The starting design was a 114-residue nanobody (VHH), modelled against a DUF1311 domain-containing protein from Cyanophyceae and lying across a helical face of that target. The structures described here were computed, as was every verdict on binding, and none was measured in an experiment.

Target sequence: MIGGSMKQQHIAWVTGLAIALGVSLVGHKTQTLQAQAPNVDCQAPRGTPEYNYCAQEHYAEVDTKLNRVYQDWKERLNPAAQTKLTDAALDWIDYRDAHCAFDVREAIGGTGYSAYLNDCLASLTEARTAELEYQTTLIP

Starting nanobody: QVQLQESGGGLVQAGGSLRLSCAASGSTLGGLIAGWYRQAPGKQREFVAISAFQLLIYAGSVKGRFTISRDNAKNTVYLQMNSLEPEDTAVYYCNVKKDLEDYWGQGTQVTVSA

Here is the predicted structure of the unmutated complex.
Amino acid sequence: MIGGSMKQQHIAWVTGLAIALGVSLVGHKTQTLQAQAPNVDCQAPRGTPEYNYCAQEHYAEVDTKLNRVYQDWKERLNPAAQTKLTDAALDWIDYRDAHCAFDVREAIGGTGYSAYLNDCLASLTEARTAELEYQTTLIP
Amino acid sequence: QVQLQESGGGLVQAGGSLRLSCAASGSTLGGLIAGWYRQAPGKQREFVAISAFQLLIYAGSVKGRFTISRDNAKNTVYLQMNSLEPEDTAVYYCNVKKDLEDYWGQGTQVTVSA
């Protein structure tokens, strides 16, 4: 495995306007392609297909928040610090993927694999977001 | 097995714009990490941008000029390149990570003339 040094500046990626819907707390985000399941209630998912769908929706939601926190923090940093944050982000993604591949290894090939994977990804993403949010409160 | 096909490269004058496309087949992009790398003659392949689903990471050298996006309905990843400079001249490669394995396209040439 050959890792190149990775660097960058941000740019906001927006999946379009998020449109919040009433009782559904996450609102419906425009767009996703896979299983269009407009009747899925993620507070009461039914069976593996709905669990898979809801896990992906949750991961998308927490990942969107991470991107916002990351971009906001990055914009406040000088270029040298931006480079260090970029490198940390790239390393964190590699860690996240390797960890979740290990964590869900026994679900490979099963119909619920997508839910296990997305739940793991979401969990690590929430933790990373909290780390960055905390750091922004400690350092101007 | 993921197969990737880049398109959209070409010759452009400095200050111009190009949009690269990477159509994936053999797997849905979904939440997979997808990105763009580039390789100038005689240099190592270098990171340009990746999309870890909603999280976007860019190389410093393309700050504010390049935007990665994806359209999961078309199973395609894009790289919008604005304010191109001669130093952006390279073969651009699409990359997708699936099951800890990297999949690469054949590359598309971008040439920026002064």

Residues were numbered sequentially along each chain, without an antibody numbering scheme. CDR2 made most of the contact. Its A52 rested on target I93, F53 on target Y59, A60 and D63, and I57 on target A89, L90 and I93. The backbone from Q54 to L56 hydrogen-bonded to target D63, N67 and Q71, while the L55 side chain lay among target L66, N67, Y70, W92 and I93. Elsewhere, CDR1's I33 touched target I93, CDR3's L100 touched target D97 and A101, and framework F47 met target M6 and L90. Each variant was built from, and compared with, the best design up to that point, called the parent sequence.

The first edit, L100->S, replaced the CDR3 leucine lying against target D97 and A101. It was predicted to weaken binding greatly. No reliable pose emerged, so new contacts could not be read. A small polar serine probably could not cover the helix surface as leucine had.

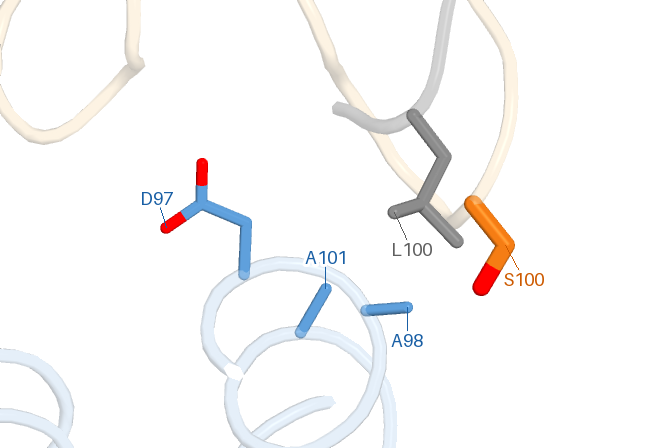
L100->S beside target D97, A98 and A101, with the old side chain gray, the new one orange and the target's residues blue. The close-ups each come from a single predicted structure, whose polar contacts are dashed; the discussion ignores those that don't recur across predictions.

S51->L changed a CDR2 serine with no consistent contact to the target. The variant ranked far worse and could not be placed with confidence. The contacts did not explain this, though a bulkier residue may have disturbed the loop's shape.

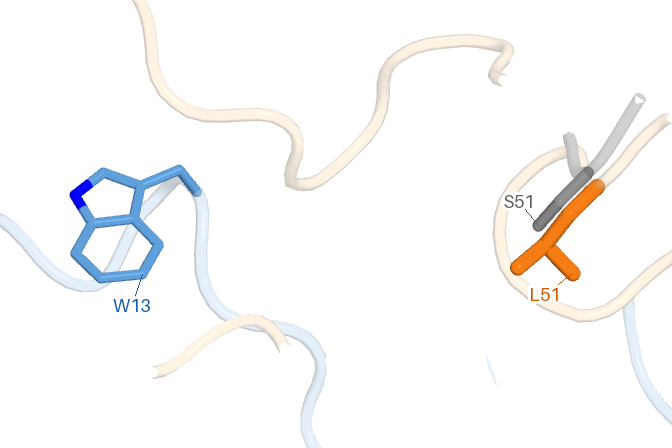
S51->L, shown with target W13.

Next door, A52->Y put an aromatic ring where alanine had rested on target I93. Predicted binding fell sharply, and the model found no dependable docking. Alanine's methyl group was already in contact, so there was probably too little room for tyrosine.

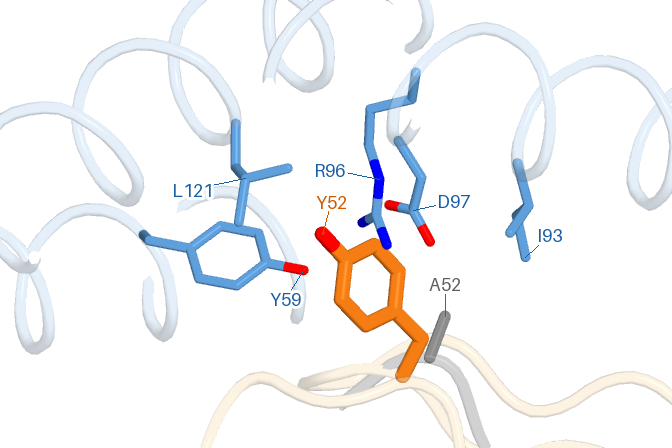
A52->Y laid onto the parent's pose, among target Y59, I93, R96, D97 and L121.

Y58->W enlarged a CDR2 tyrosine that only grazed target Q8, K74 and T86. This ranked much worse, with an uncertain pose. Such light contacts offered little explanation, although the larger ring may have fitted poorly within the nanobody itself.

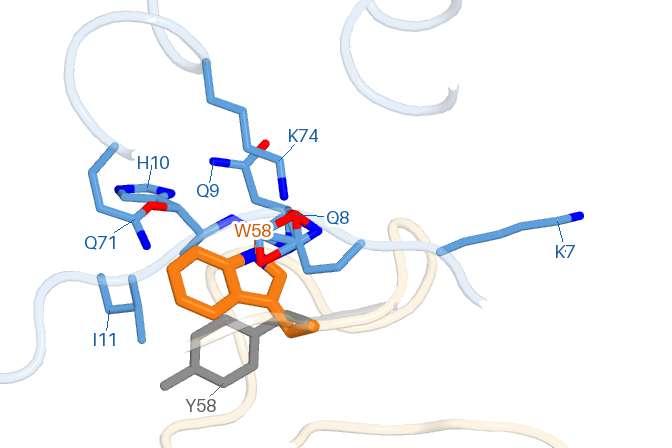
Y58->W laid onto the parent's pose, near target K7 through I11, Q71 and K74.

L55->I/A59->T/L100->A combined edits in CDR2 and CDR3. L55 had bonded to target D63 through its backbone and nestled against target L66, N67, Y70, W92 and I93. A59 had brushed target K7 and Q8, and L100 had covered target D97 and A101. Together the edits were predicted to weaken binding severely, leaving no trustworthy pose. Shortening position 100 could have cost packing, as serine seemed to, but the effects could not be separated.

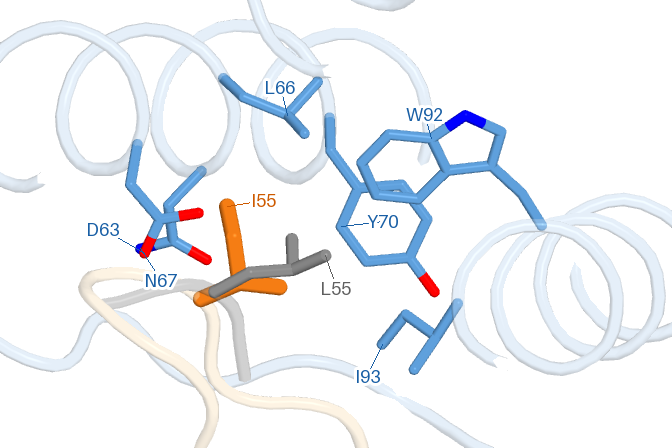
L55->I laid onto the parent's pose, with target D63, L66, N67, Y70, W92 and I93.

I50->L/L55->N/L56->I fell entirely within CDR2. I50 had scarcely reached target L90, L55 had occupied the pocket by target Y70 and W92, and the L56 backbone had bonded to target N67 and Q71. The combination ranked far below the parent sequence, and its placement was unresolved. A polar asparagine in a largely hydrophobic pocket was one plausible cause, though either companion edit could have contributed.

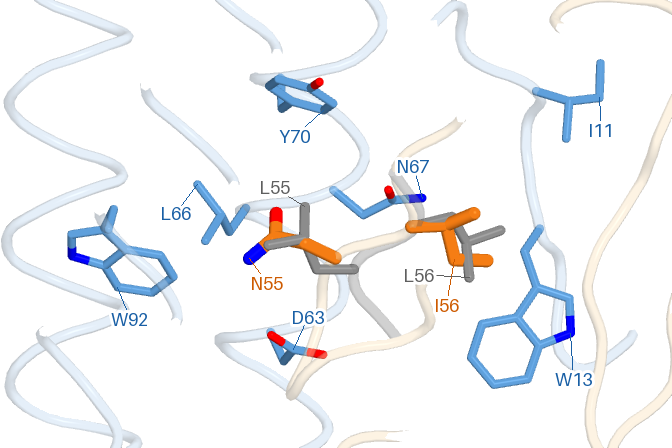
L55->N and L56->I laid onto the parent's pose, with target I11, W13, D63, L66, N67, Y70 and W92.

F53->L swapped the CDR2 ring lying on target Y59, A60 and D63 for a smaller aliphatic side chain. It was predicted to strengthen binding and became the parent sequence. The pose shifted, with L53 keeping target Y59 and A60 but leaving D63. Binder Q54 stopped packing against target D63 and gained a backbone hydrogen bond to target N67. Leucine may have let the loop settle into a better position along the helix while retaining a hydrophobic contact.

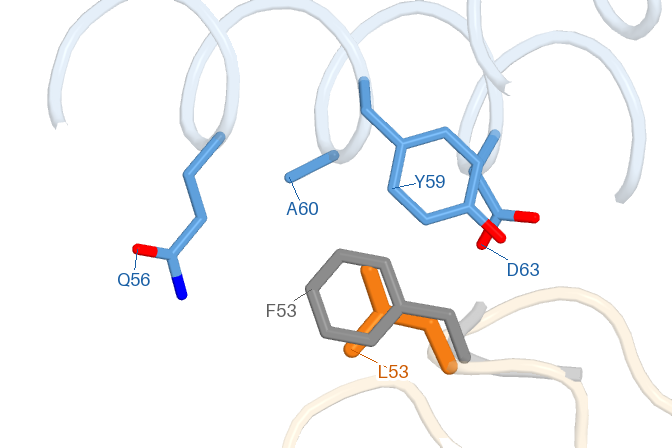
F53->L beside target Q56, Y59, A60 and D63.

L55->V/Y58->F/L100->W was made on this new parent sequence. Here L55 bonded to target D63 and touched L66, N67 and Y70, the Y58 backbone bonded to target K74, and L100 lay on target D97, A98 and A101. The result ranked much worse and gave no credible complex. Valine may have underfilled its pocket, or tryptophan crowded the helix, but no single edit could be blamed.

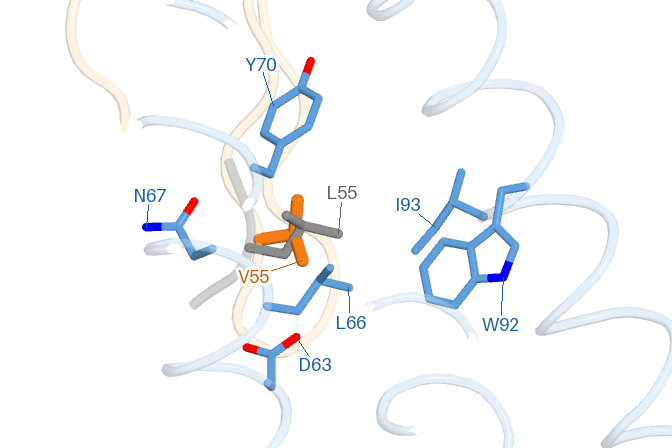
L55->V laid onto the parent's pose, with target D63, L66, N67, Y70, W92 and I93.

In CDR1, G30->F added a ring to a glycine that had no regular contact with the target. Binding was predicted to weaken. F30 reached target Q56 and the pose moved, so the added contact apparently did not repay the rearrangement in this parent sequence.

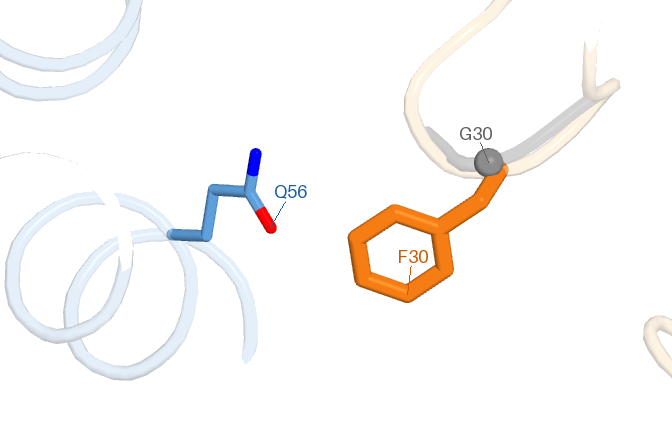
G30->F beside target Q56, with the earlier binder laid onto the new pose.

Q54->K placed a positive charge in CDR2, where glutamine had touched target T64 and bonded through its backbone to target D63 and N67. The variant ranked worse. Both backbone bonds survived a shift in pose, but the T64 contact went and lysine formed no salt bridge with target D63. Neutral glutamine seemed to fit this surface better.

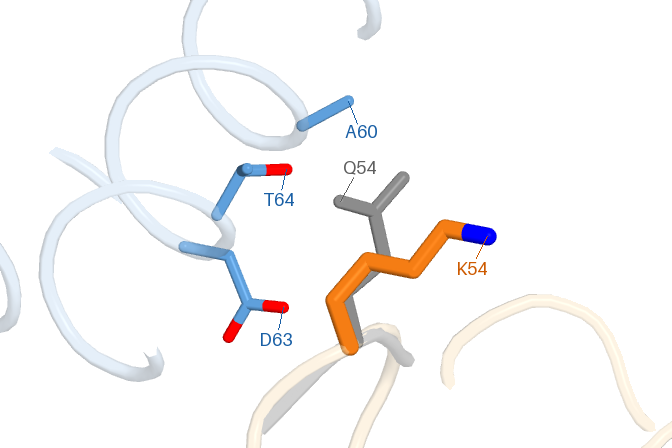
Q54->K beside target A60, D63 and T64.

L55->W/L56->N/L100->I altered the leucine against target L66, N67 and Y70, the one whose backbone bonded to target N67 and Q71, and the one on target D97, A98 and A101. A large loss of binding was predicted, and the docking was too uncertain to interpret. Tryptophan might have been oversized at position 55, but it was never tried alone.

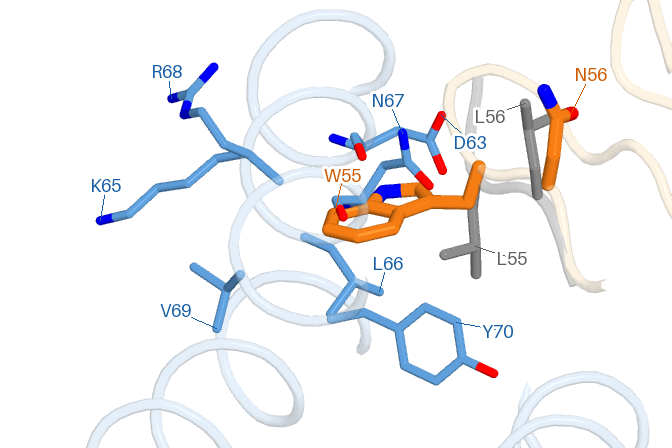
L55->W and L56->N laid onto the parent's pose, with target D63 and K65 through Y70.

Q54->E gave a negative charge to the glutamine that touched target T64 and bonded to target D63 and N67. It ranked far worse, without a settled pose. Glutamate is nearly the same shape as glutamine, which suggested repulsion from target D63. Neither charge had suited this position.

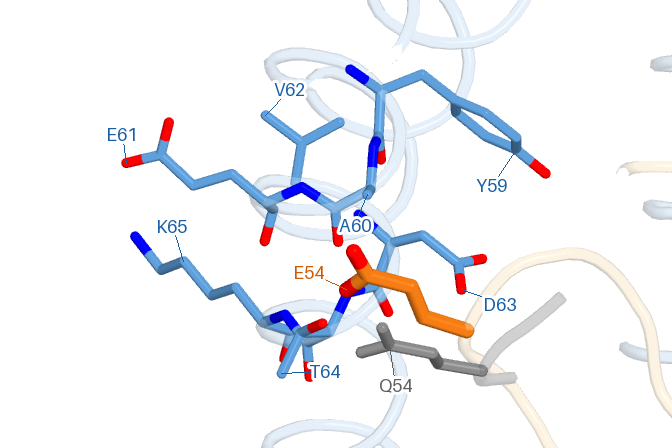
Q54->E laid onto the parent's pose, alongside target Y59 through K65.

L55->F introduced a phenyl ring where leucine bonded to target D63 and packed against target L66, N67 and Y70. This edit was predicted to strengthen binding greatly, and it joined F53->L in the parent sequence. F55 kept those contacts and also reached target W92 and I93, which leucine had touched in the starting pose but not after the shift. The flat hydrophobic ring probably spanned the pocket more completely. The earlier substitutions here had all come with other edits, so they had said little about this position alone.

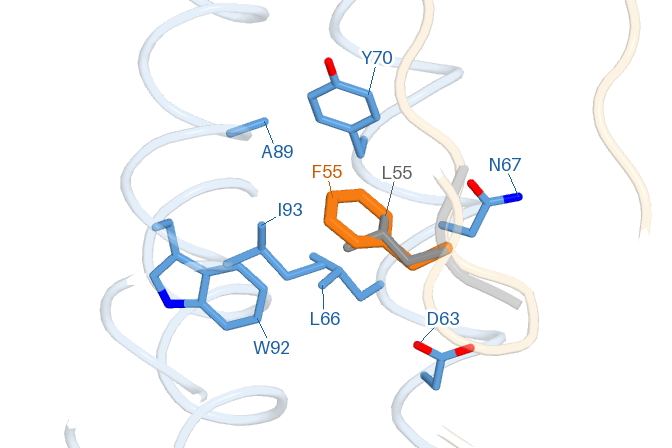
L55->F among target D63, L66, N67, Y70, A89, W92 and I93.

G31->S added a small polar side chain to a CDR1 glycine that skimmed target Y59 and R96. The ranking was essentially unchanged, and the edit was not kept. S31 only brushed target Y59 and N118, apparently too lightly to matter.

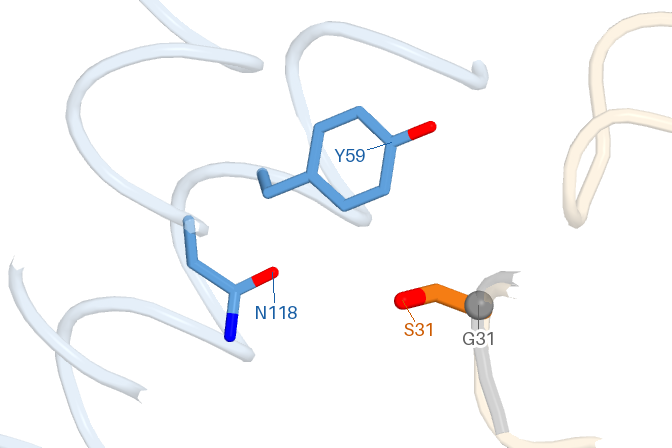
G31->S near target Y59 and N118, with the earlier binder laid onto the new pose.

L56->E put an acid at the CDR2 position whose backbone bonded to target N67 and Q71. It was predicted to weaken binding drastically, and no convincing pose remained. Backbone bonds do not require leucine, so the contacts left this unexplained. The side chain may have helped to support the loop.

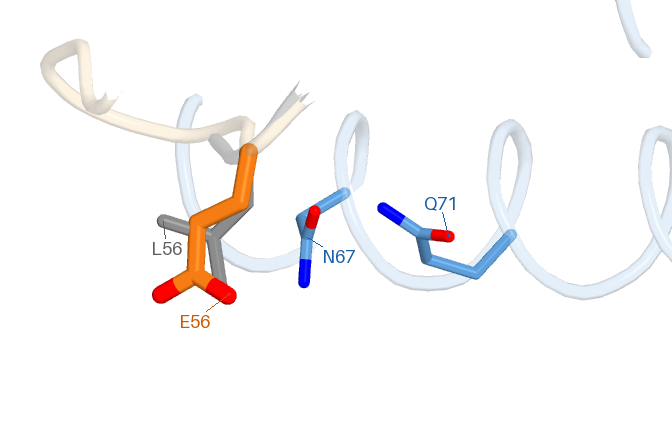
L56->E laid onto the parent's pose, with target N67 and Q71.

G30->F/G31->S/I33->T reworked CDR1, where G30 had no lasting contact, G31 skimmed target Y59 and R96, and I33 lay on target I93 and D97. The variant ranked better and became the parent sequence. F30 rested on target Q56, while S31 touched target L117 and hydrogen-bonded to N118. T33 kept target I93 and added hydrogen bonds to target R96 and D97. Meanwhile, binder Y58 lost its bond to target K74, and binder L100 left target D97.

Threonine offers both a methyl group and a hydroxyl, which plausibly suited a spot where hydrophobic and charged target residues meet. However, I33->T was never tried alone. G30->F had ranked worse by itself on an earlier parent sequence, and G31->S had been neutral, so the gain could be credited only to the combination.

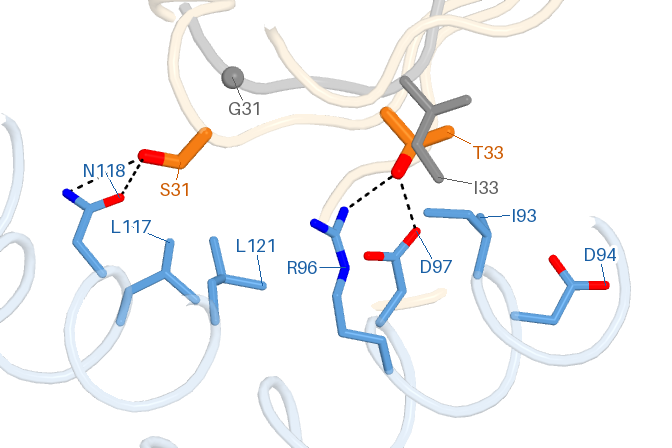
I33->T and G31->S with target I93, D94, R96, D97, L117, N118 and L121.

The best design overall carried G30->F/G31->S/I33->T/F53->L/L55->F. It ranked far better than the start, and its interface was modelled with confidence. That interface also included salt bridges from two unedited binder residues, K63 to target E75 and K97 to target D94.

Final nanobody: QVQLQESGGGLVQAGGSLRLSCAASGSTLFSLTAGWYRQAPGKQREFVAISALQFLIYAGSVKGRFTISRDNAKNTVYLQMNSLEPEDTAVYYCNVKKDLEDYWGQGTQVTVSA

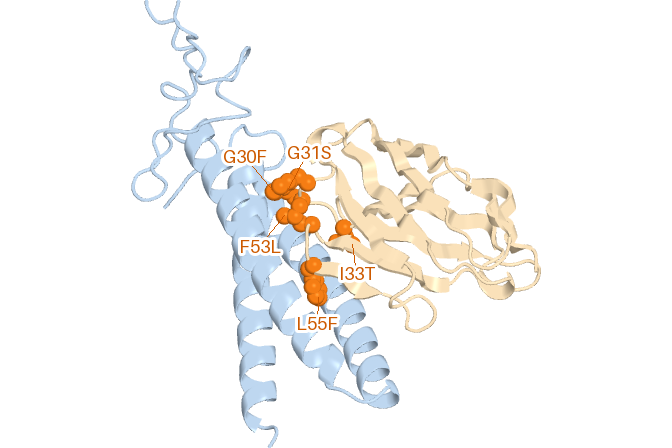
The whole final complex, with the target pale blue, the binder pale orange and side chains that differ from the start as orange spheres.

Taken together, the predictions favored a binder anchored through CDR2, with phenylalanine at 55 filling the pocket of target L66, Y70, W92 and I93, and the backbone from 54 to 56 bonding to target D63, N67 and Q71. Around that anchor they preferred a small alanine at 52, leucine over phenylalanine at 53, neutral glutamine at 54 and leucine at 56. Binder F47 and I57, never varied, supplied hydrophobic cover for target L90, and leucine at 100 covered target A98 and A101. In CDR1 they favored F30, S31 and T33 as a set, with the hydroxyls bonding to target N118, R96 and D97. They argued against added bulk at 51, 52 or 58, either charge at 54, an acid at 56, and a small polar residue at 100.